# Side-chain changes in a minibinder against a serine kinase

The binder covers a surface of its target, a serine kinase or one domain of it, made of two helical stretches and the strands and loops beside them. The helices offer nonpolar side chains, including two methionines, with polar and charged groups around them. The binder is a helical miniprotein of 93 residues.

Target sequence: MVSRNMTINIPSGLEARPVALLVQVASQYESKIMVETGSKQINAKSIMGMMSLGLDEGENLTVVADGVDEEEAINHIERYLSSK

Starting binder: PSPEERRRREQFKARLRAEIAALDKVIRRRAARGIHERPLSEEDLRDLEPLIEDPKGMSPQVKAEIREYGRSLEVLRKFRAELAEFLRELEAQ

Predicted complex (target, then binder):
Amino acid sequence: MVSRNMTINIPSGLEARPVALLVQVASQYESKIMVETGSKQINAKSIMGMMSLGLDEGENLTVVADGVDEEEAINHIERYLSSK
Amino acid sequence: PSPEERRRREQFKARLRAEIAALDKVIRRRAARGIHERPLSEEDLRDLEPLIEDPKGMSPQVKAEIREYGRSLEVLRKFRAELAEFLRELEAQ
């Protein structure tokens, strides 16, 4: 299990298209992937769950990956969120 | 691209098509009933299960936030339109 704090560097924030891309990335991995912000814990493979967070550029979240490909998953998600 | 990569991409596109269809069902029902501003009902959430990974494991807090996110018919229509555009981009690859 690996955990990493990340900052959203997506100009629009986590709107529908960026969320769908993030879910596509997360869905490539076998690991269970959770996003934590405040007291909330959301499945990163859930489009509707991720949309409900309403996170903007510059906000922080913690990503937790647990599985055989956890390092690859968390690295890929970080690259995606910090793109641009 | 490997056969596994093509399979995953096709599976994700199929998933996205199902998710758009689920949104269409809810949007059409709410429009037909004149519901423009009301939290998603339990019926709506059941139909939206394709967009909700592990809906039985979802906390009450997260469930309430999803219900509020989907309260506006205009927001649901915009959400559906953006997913449809994303799908078209994937199909063009």
């Amino acid at each position: 299990m690996v955990s990493r704090n990340m900052t959203i560097n997506i100009p629009s924030g986590l709107e529908a298209r960026p969320v769908a891309l993030l879910v596509q990335v997360a869905s490539q991995y076998e690991s269970k992937i959770m996003v934590e912000t405040g007291s909330k814990q959301i499945n990163a493979k859930s489009i509707m769950g991720m949309m409900s967070l309403g996170l903007d550029e510059g906000e922080n979240l913690t990503v937790v990956a647990d599985g055989v490909d956890e390092e690859e998953a968390i690295n890929h998600i970080e690259r995606y969120l910090s793109s641009k | 691209p490997s056969p596994e990569e093509r399979r995953r991409r096709e599976q994700f596109k199929a998933r996205l098509r199902a998710e758009i269809a689920a949104l269409d069902k809810v949007i059409r029902r709410r429009a037909a009933r004149g519901i423009h501003e009301r939290p998603l009902s339990e019926e709506d959430l059941r139909d939206l299960e394709p967009l909700i990974e592990d809906p039985k494991g979802m906390s009450p807090q997260v469930k309430a936030e999803i219900r509020e996110y989907g309260r506006s018919l205009e927001v649901l229509r915009k959400f559906r339109a953006e997913l449809a555009e994303f799908l078209r981009e994937l199909e063009a690859q």

All structures and binding effects described here come from computation rather than experiment. Every change is made in the binder, and each variant is compared with the baseline, the best design up to that point.

## Leu83Ser

What happens when a leucine in helix 4 becomes a small, polar serine?

Leu83Ser is expected to hurt, and the starting design remains the baseline. Leu83 only grazes target Ala20, while serine makes no stable contact, and binder Gln61 also loses its packing against target Lys40. So little direct contact is at stake that the leucine may matter more for supporting the binder's own fold.

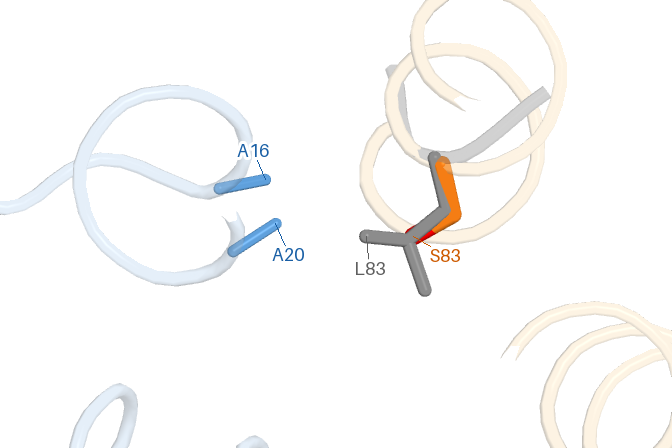
Leu83Ser near target Ala16 and Ala20, with the old side chain in gray, the new one in orange and target residues in blue. Throughout, dashed lines are the polar contacts of just the one model drawn; the description keeps to bonds found in a majority of the models.

## Lys56Arg

Does it matter which positive side chain occupies loop position 56?

Lys56Arg is expected to make little difference and is not kept. Neither residue holds a contact with the target, and the charge stays the same.

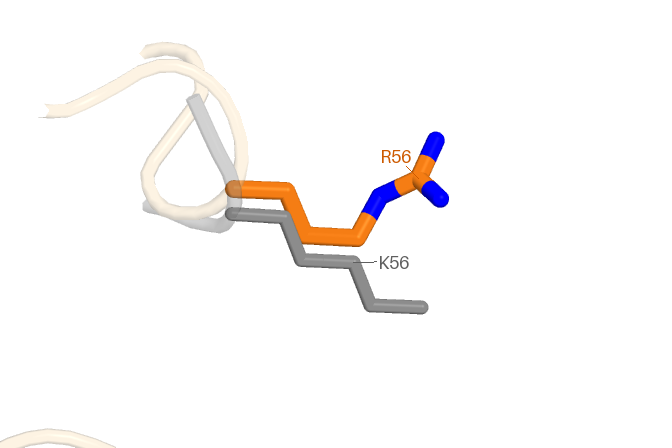
Lys56Arg, with no target residue near enough to be drawn.

## Leu45Ala + Ile66Val

How does the binder respond to shorter nonpolar side chains in helices 2 and 3?

Predicted binding stays about level with Leu45Ala + Ile66Val, so the baseline stands. Position 45 has no lasting target contact in either form. At position 66, valine packs against target Met48 as isoleucine does, which suggests that this contact can spare one carbon.

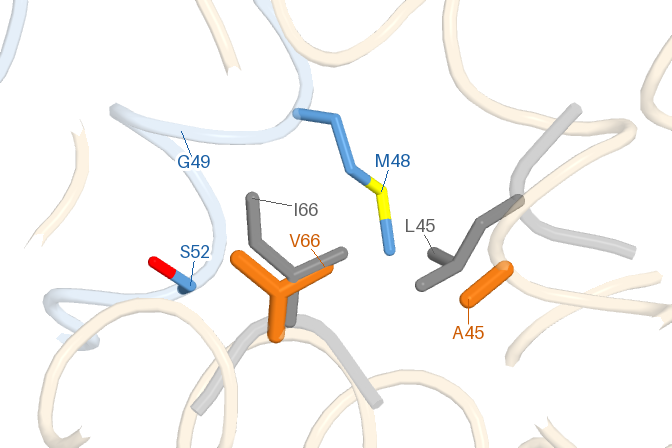
Leu45Ala + Ile66Val, shown with target Met48, Gly49 and Ser52.

## Glu19Ile

What comes of replacing an acidic residue in helix 1 with isoleucine?

Glu19Ile is expected neither to help nor to hurt, and it is set aside. Glutamate only brushes target Ile47, whereas isoleucine packs against it, a natural nonpolar pairing. Binder Glu53 and Gln61 lose contacts elsewhere, however, which may cancel the gain.

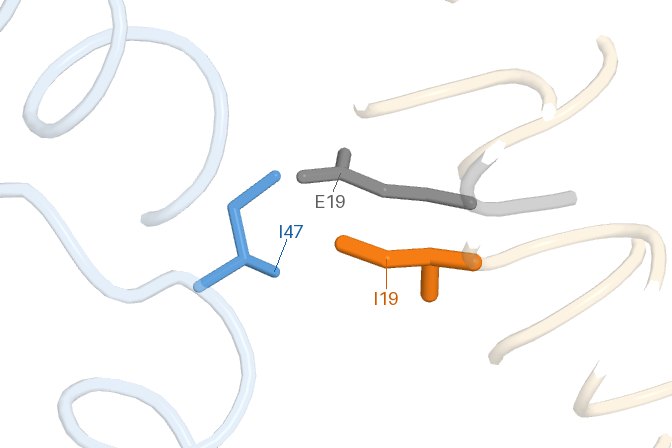
Glu19Ile beside target Ile47.

## Leu16Val

Does side-chain length count at position 16 of helix 1?

No real effect is expected from Leu16Val, and leucine stays. The shorter valine gives up a glancing contact with target Ile47, which apparently contributes little.

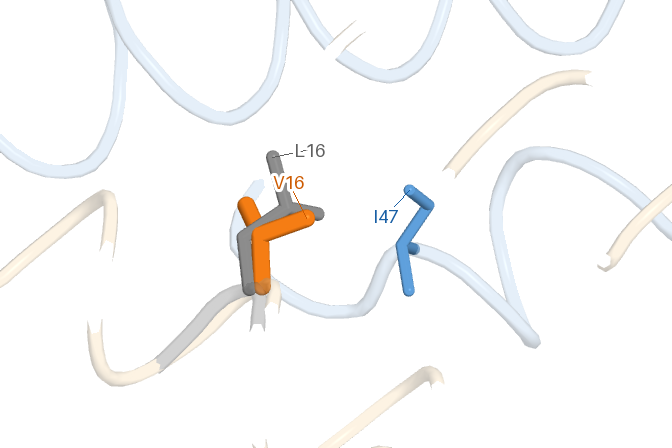
Leu16Val beside target Ile47.

## Phe79Trp

How does a larger aromatic side chain fare at position 79 of helix 4?

Phe79Trp is expected to hurt and is dropped. Phenylalanine lies against a nonpolar cluster of target Ala16, Ile47, Met48 and Met51. Tryptophan loses Ile47 while keeping the others, so its broader double ring probably fits the cluster less well.

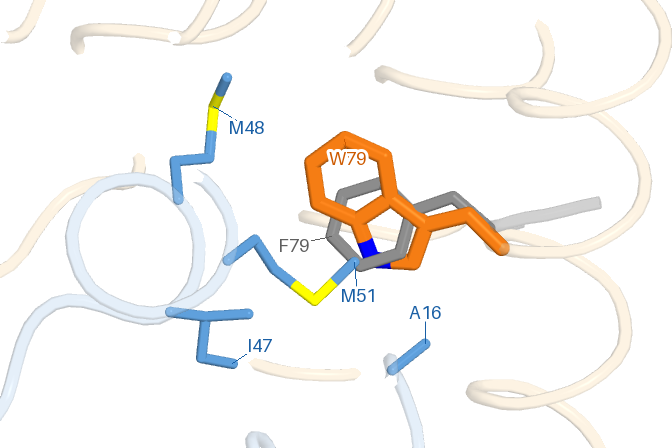
Phe79Trp among target Ala16, Ile47, Met48 and Met51.

## Glu65Ser

What follows when a glutamate in helix 3 becomes serine?

Glu65Ser is expected to help, and this variant becomes the baseline. Glutamate packs against target Lys40 and forms a salt bridge with it, while serine makes a hydrogen bond to the same lysine. Nearby, binder Tyr69 gains contact with target Ser52, and binder Gln61 lets go of target Ser39 and Lys40.

These contacts do not clearly explain the gain. Exposed salt bridges are often worth little, though, because water already satisfies both charges.

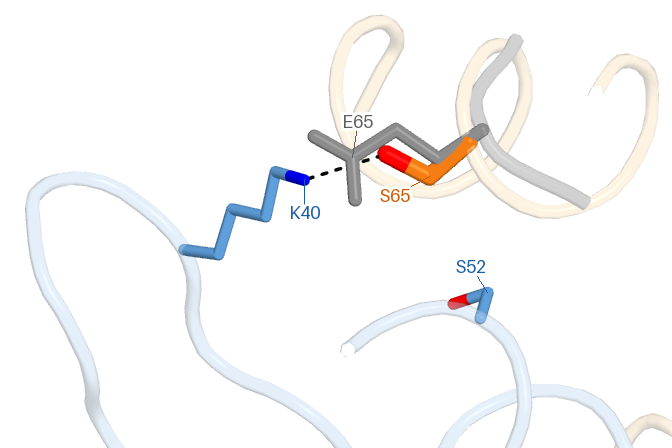
Glu65Ser with target Lys40 and Ser52.

## Phe79Tyr + Phe86Glu

What if one phenylalanine in helix 4 gains a hydroxyl and the other becomes an acid?

Phe79Tyr + Phe86Glu is expected to hurt badly, and neither change is kept. In the baseline, Phe79 rests on target Ala16, Ile47 and Met51, and Phe86 on target Ala20 and Leu21. The variant cannot be placed on the target with confidence, so its contacts are unknown. Putting polar groups against nonpolar surface is a plausible cost, but this variant cannot divide the blame.

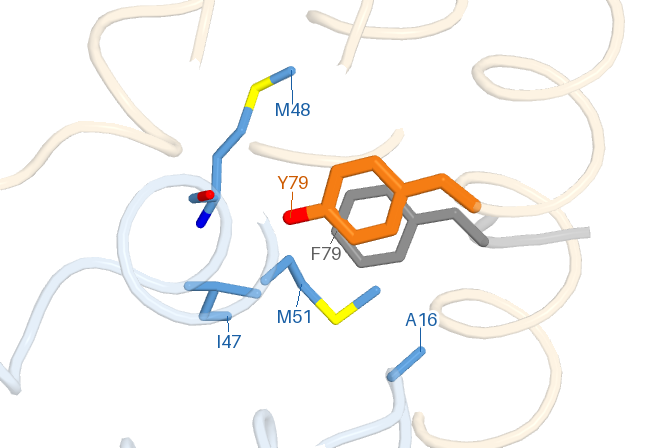
The Phe79Tyr change with target Ala16, Ile47, Met48 and Met51.

## Phe12Lys

How does lysine compare with an aromatic ring at position 12 of helix 1?

Phe12Lys is expected to leave binding much as it is, and the baseline holds. Phenylalanine touches target Val23 and Gln24, while lysine keeps only Gln24. The hydrocarbon stem of lysine may supply enough packing here without a ring.

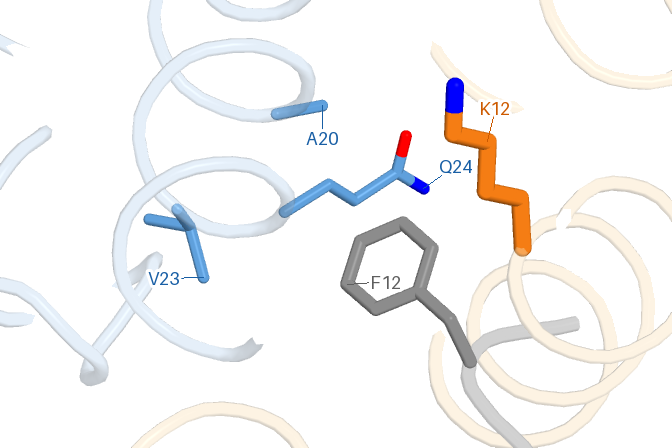
Phe12Lys near target Ala20, Val23 and Gln24.

## Phe79Ile

What does a branched aliphatic residue do at position 79?

The prediction for Phe79Ile is roughly neutral, and phenylalanine is retained. Isoleucine still packs against target Met51 but no longer reaches target Ala16 or Ile47. Taken with the tryptophan variant, this suggests that the site accepts a smaller nonpolar group more readily than a larger one.

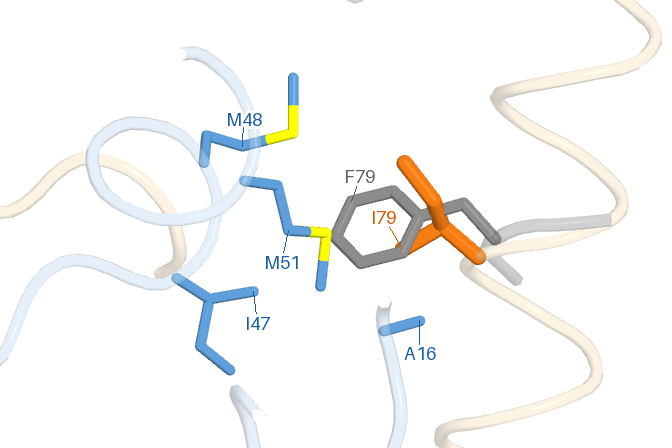
Phe79Ile among target Ala16, Ile47, Met48 and Met51.

## Glu53Asp

Does shortening an acidic loop residue by one carbon alter anything?

Glu53Asp is expected to have little net effect and is not carried forward. Glutamate lies along target Asn43, Lys45 and Ser46, whereas aspartate makes a hydrogen bond to Asn43. Binder Arg8 gains a salt bridge with target Glu30, but binder Leu51 loses a backbone hydrogen bond with target Met48, so the exchanges may balance.

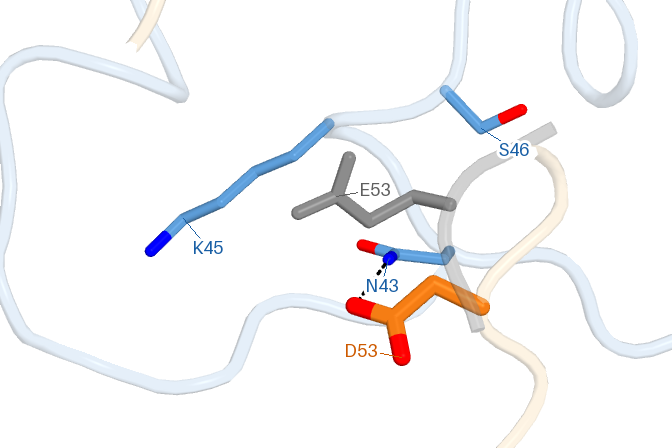
Glu53Asp with target Asn43, Lys45 and Ser46.

## Phe86Gln + Leu90Tyr

What is the effect of glutamine and tyrosine toward the end of helix 4?

Together, Phe86Gln + Leu90Tyr are expected to hurt, leaving the baseline in place. Position 86 trades its packing against target Ala20 and Leu21 for a hydrogen bond to target Gln24. Position 90 only skims Gln24 with either residue. The lost nonpolar packing is a likely cause, although the changes are not separated here.

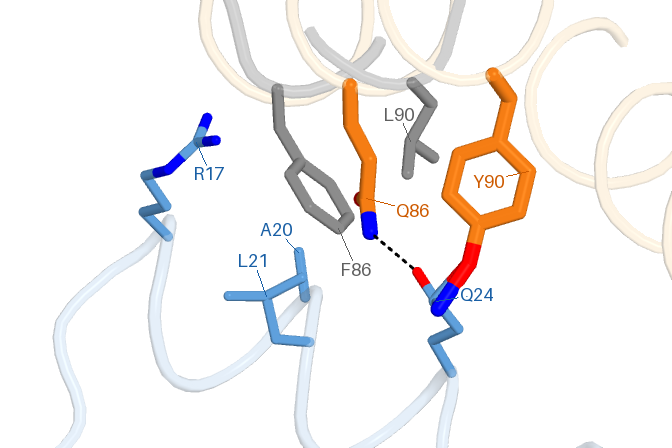
Phe86Gln + Leu90Tyr facing target Arg17, Ala20, Leu21 and Gln24.

## Phe86Asn

What happens when position 86 alone becomes a short amide?

Phe86Asn is expected to hurt severely and is discarded. Where the ring covers target Ala20 and Leu21, asparagine scarcely reaches them or target Gln24. A new salt bridge between binder Glu85 and target Arg17 does not make up the difference. This single change supports the inference that the patch needs a large nonpolar partner.

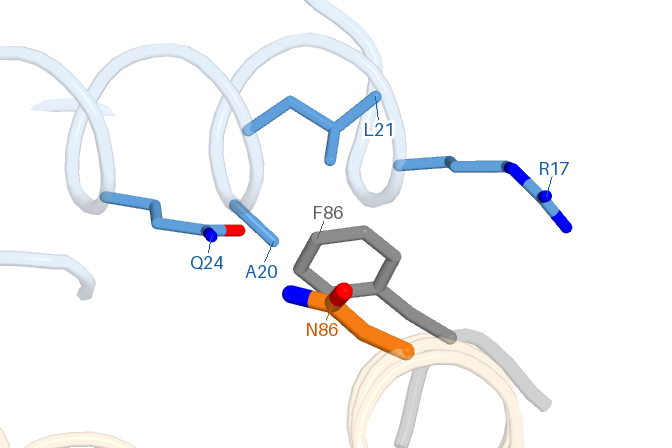
Phe86Asn facing target Arg17, Ala20, Leu21 and Gln24.

## Ile52Tyr + Val62Glu

How does a tyrosine in the loop fare alongside a glutamate in helix 3?

Ile52Tyr + Val62Glu is expected to help greatly, and both changes join Glu65Ser in the baseline. Binder Ile52 has only faint contact with target Ser46 and Met48, whereas tyrosine packs against target Asn43 and Ser46. Binder Val62 touches target Lys40 and Ile42. Glutamate keeps Ile42 and adds a hydrogen bond to the backbone of target Asn43.

Longer side chains with polar tips plausibly suit this partly polar strand and loop. The gain comes despite binder Leu51 losing its backbone hydrogen bonds to the target, and neither change can be credited alone.

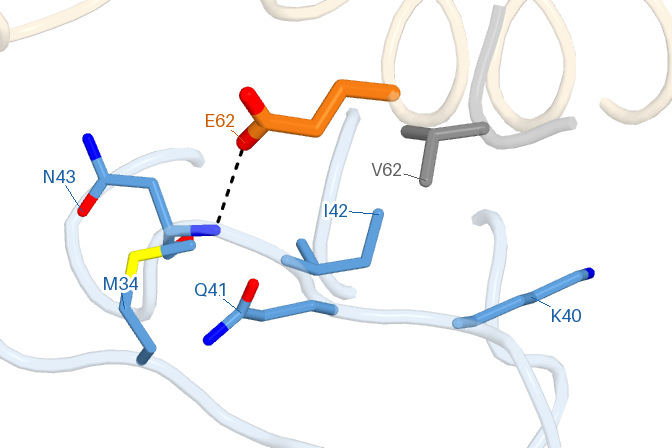
The Val62Glu change with target Met34, Lys40, Gln41, Ile42 and Asn43.

## Phe12Leu

What does leucine do in place of the ring at position 12?

Phe12Leu is expected to help and enters the baseline. Phenylalanine now touches target Ala20 and Gln24, and leucine keeps only Gln24. Binder Arg8 gains a hydrogen bond from its backbone to that glutamine, and binder Arg15 packs against target Ile47, though binder Ser65 loses its bond to target Lys40.

A compact nonpolar residue may let helix 1 settle more favorably. The long, charged lysine, tried on an earlier baseline, brings no such benefit.

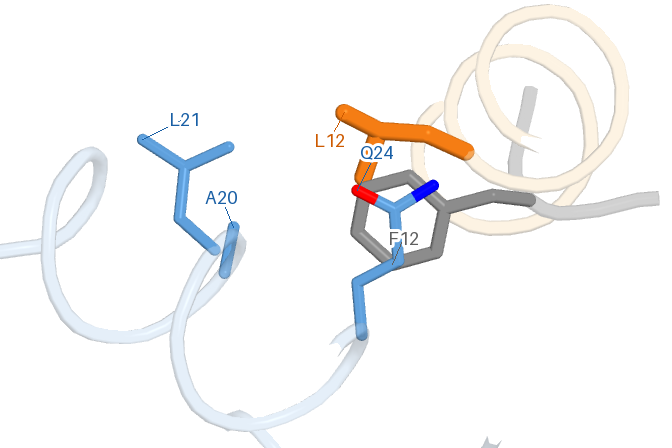
Phe12Leu near target Ala20, Leu21 and Gln24.

## Tyr69Lys

What results from exchanging a tyrosine in helix 3 for lysine?

Tyr69Lys is expected to hurt, so tyrosine stays. Its ring spreads over target Met48, Met51 and Ser52, while lysine contacts only Ser52. Methionines pack well against aromatic rings, and a flexible, charged chain is probably a poor substitute.

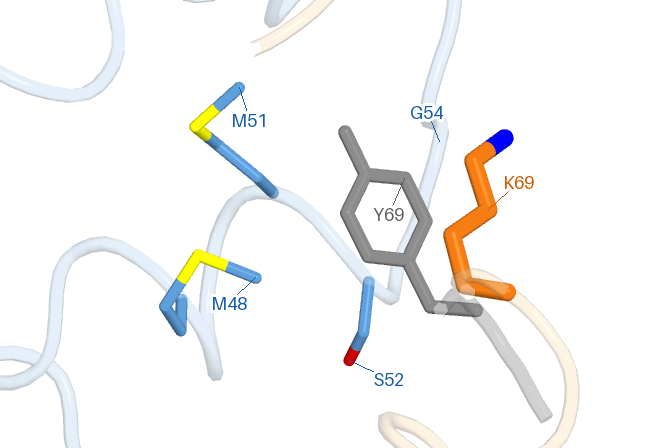
Tyr69Lys with target Met48, Met51, Ser52 and Gly54.

## Phe12Leu + Ile52Tyr + Val62Glu + Glu65Ser

The best design overall carries these four changes. It is predicted to bind far better than the start, and its interface is modelled with confidence.

Final binder: PSPEERRRREQLKARLRAEIAALDKVIRRRAARGIHERPLSEEDLRDLEPLYEDPKGMSPQEKASIREYGRSLEVLRKFRAELAEFLRELEAQ

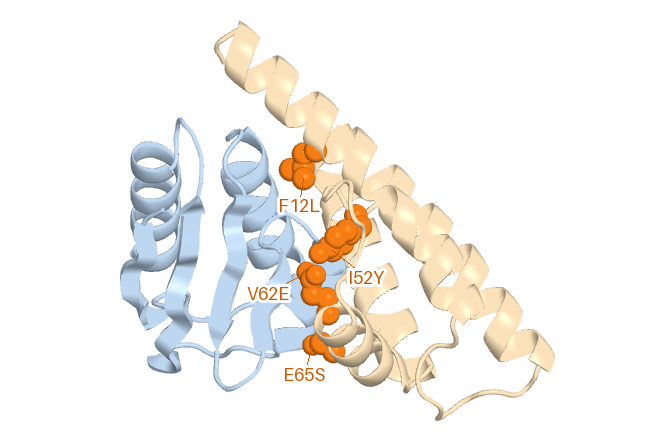
The whole final complex, with the target in pale blue, the binder in pale orange and the side chains that differ from the start as orange spheres.

## What this target wants from a binder

The predictions favor nonpolar cover for the target's helices. Binder Phe86 lies over target Ala20 and Leu21, binder Tyr69 over target Met48 and Met51, and binder Phe79 against those methionines and target Ala16 and Ile47. Aromatic rings suit all three positions, though isoleucine is tolerated at 79. Binder position 66 accepts isoleucine or valine, and position 12 does best with leucine.

Along the target's strand and loop from Lys40 to Ser46, the predictions favor binder Tyr52 and Glu62 as a pair, combining packing with a hydrogen bond to the target backbone. Serine is preferred to glutamate at binder position 65. Binder Arg15 bonds to target Ser27 and Lys45, and binder Glu89 pairs with target Arg17, in both the starting and final models, but no variant tests their importance.

The changes to avoid, on these predictions, are a polar residue at binder position 86, lysine at 69, tryptophan at 79 and serine at 83. At position 86 especially, a new hydrogen bond or nearby salt bridge is not expected to repay the loss of nonpolar packing.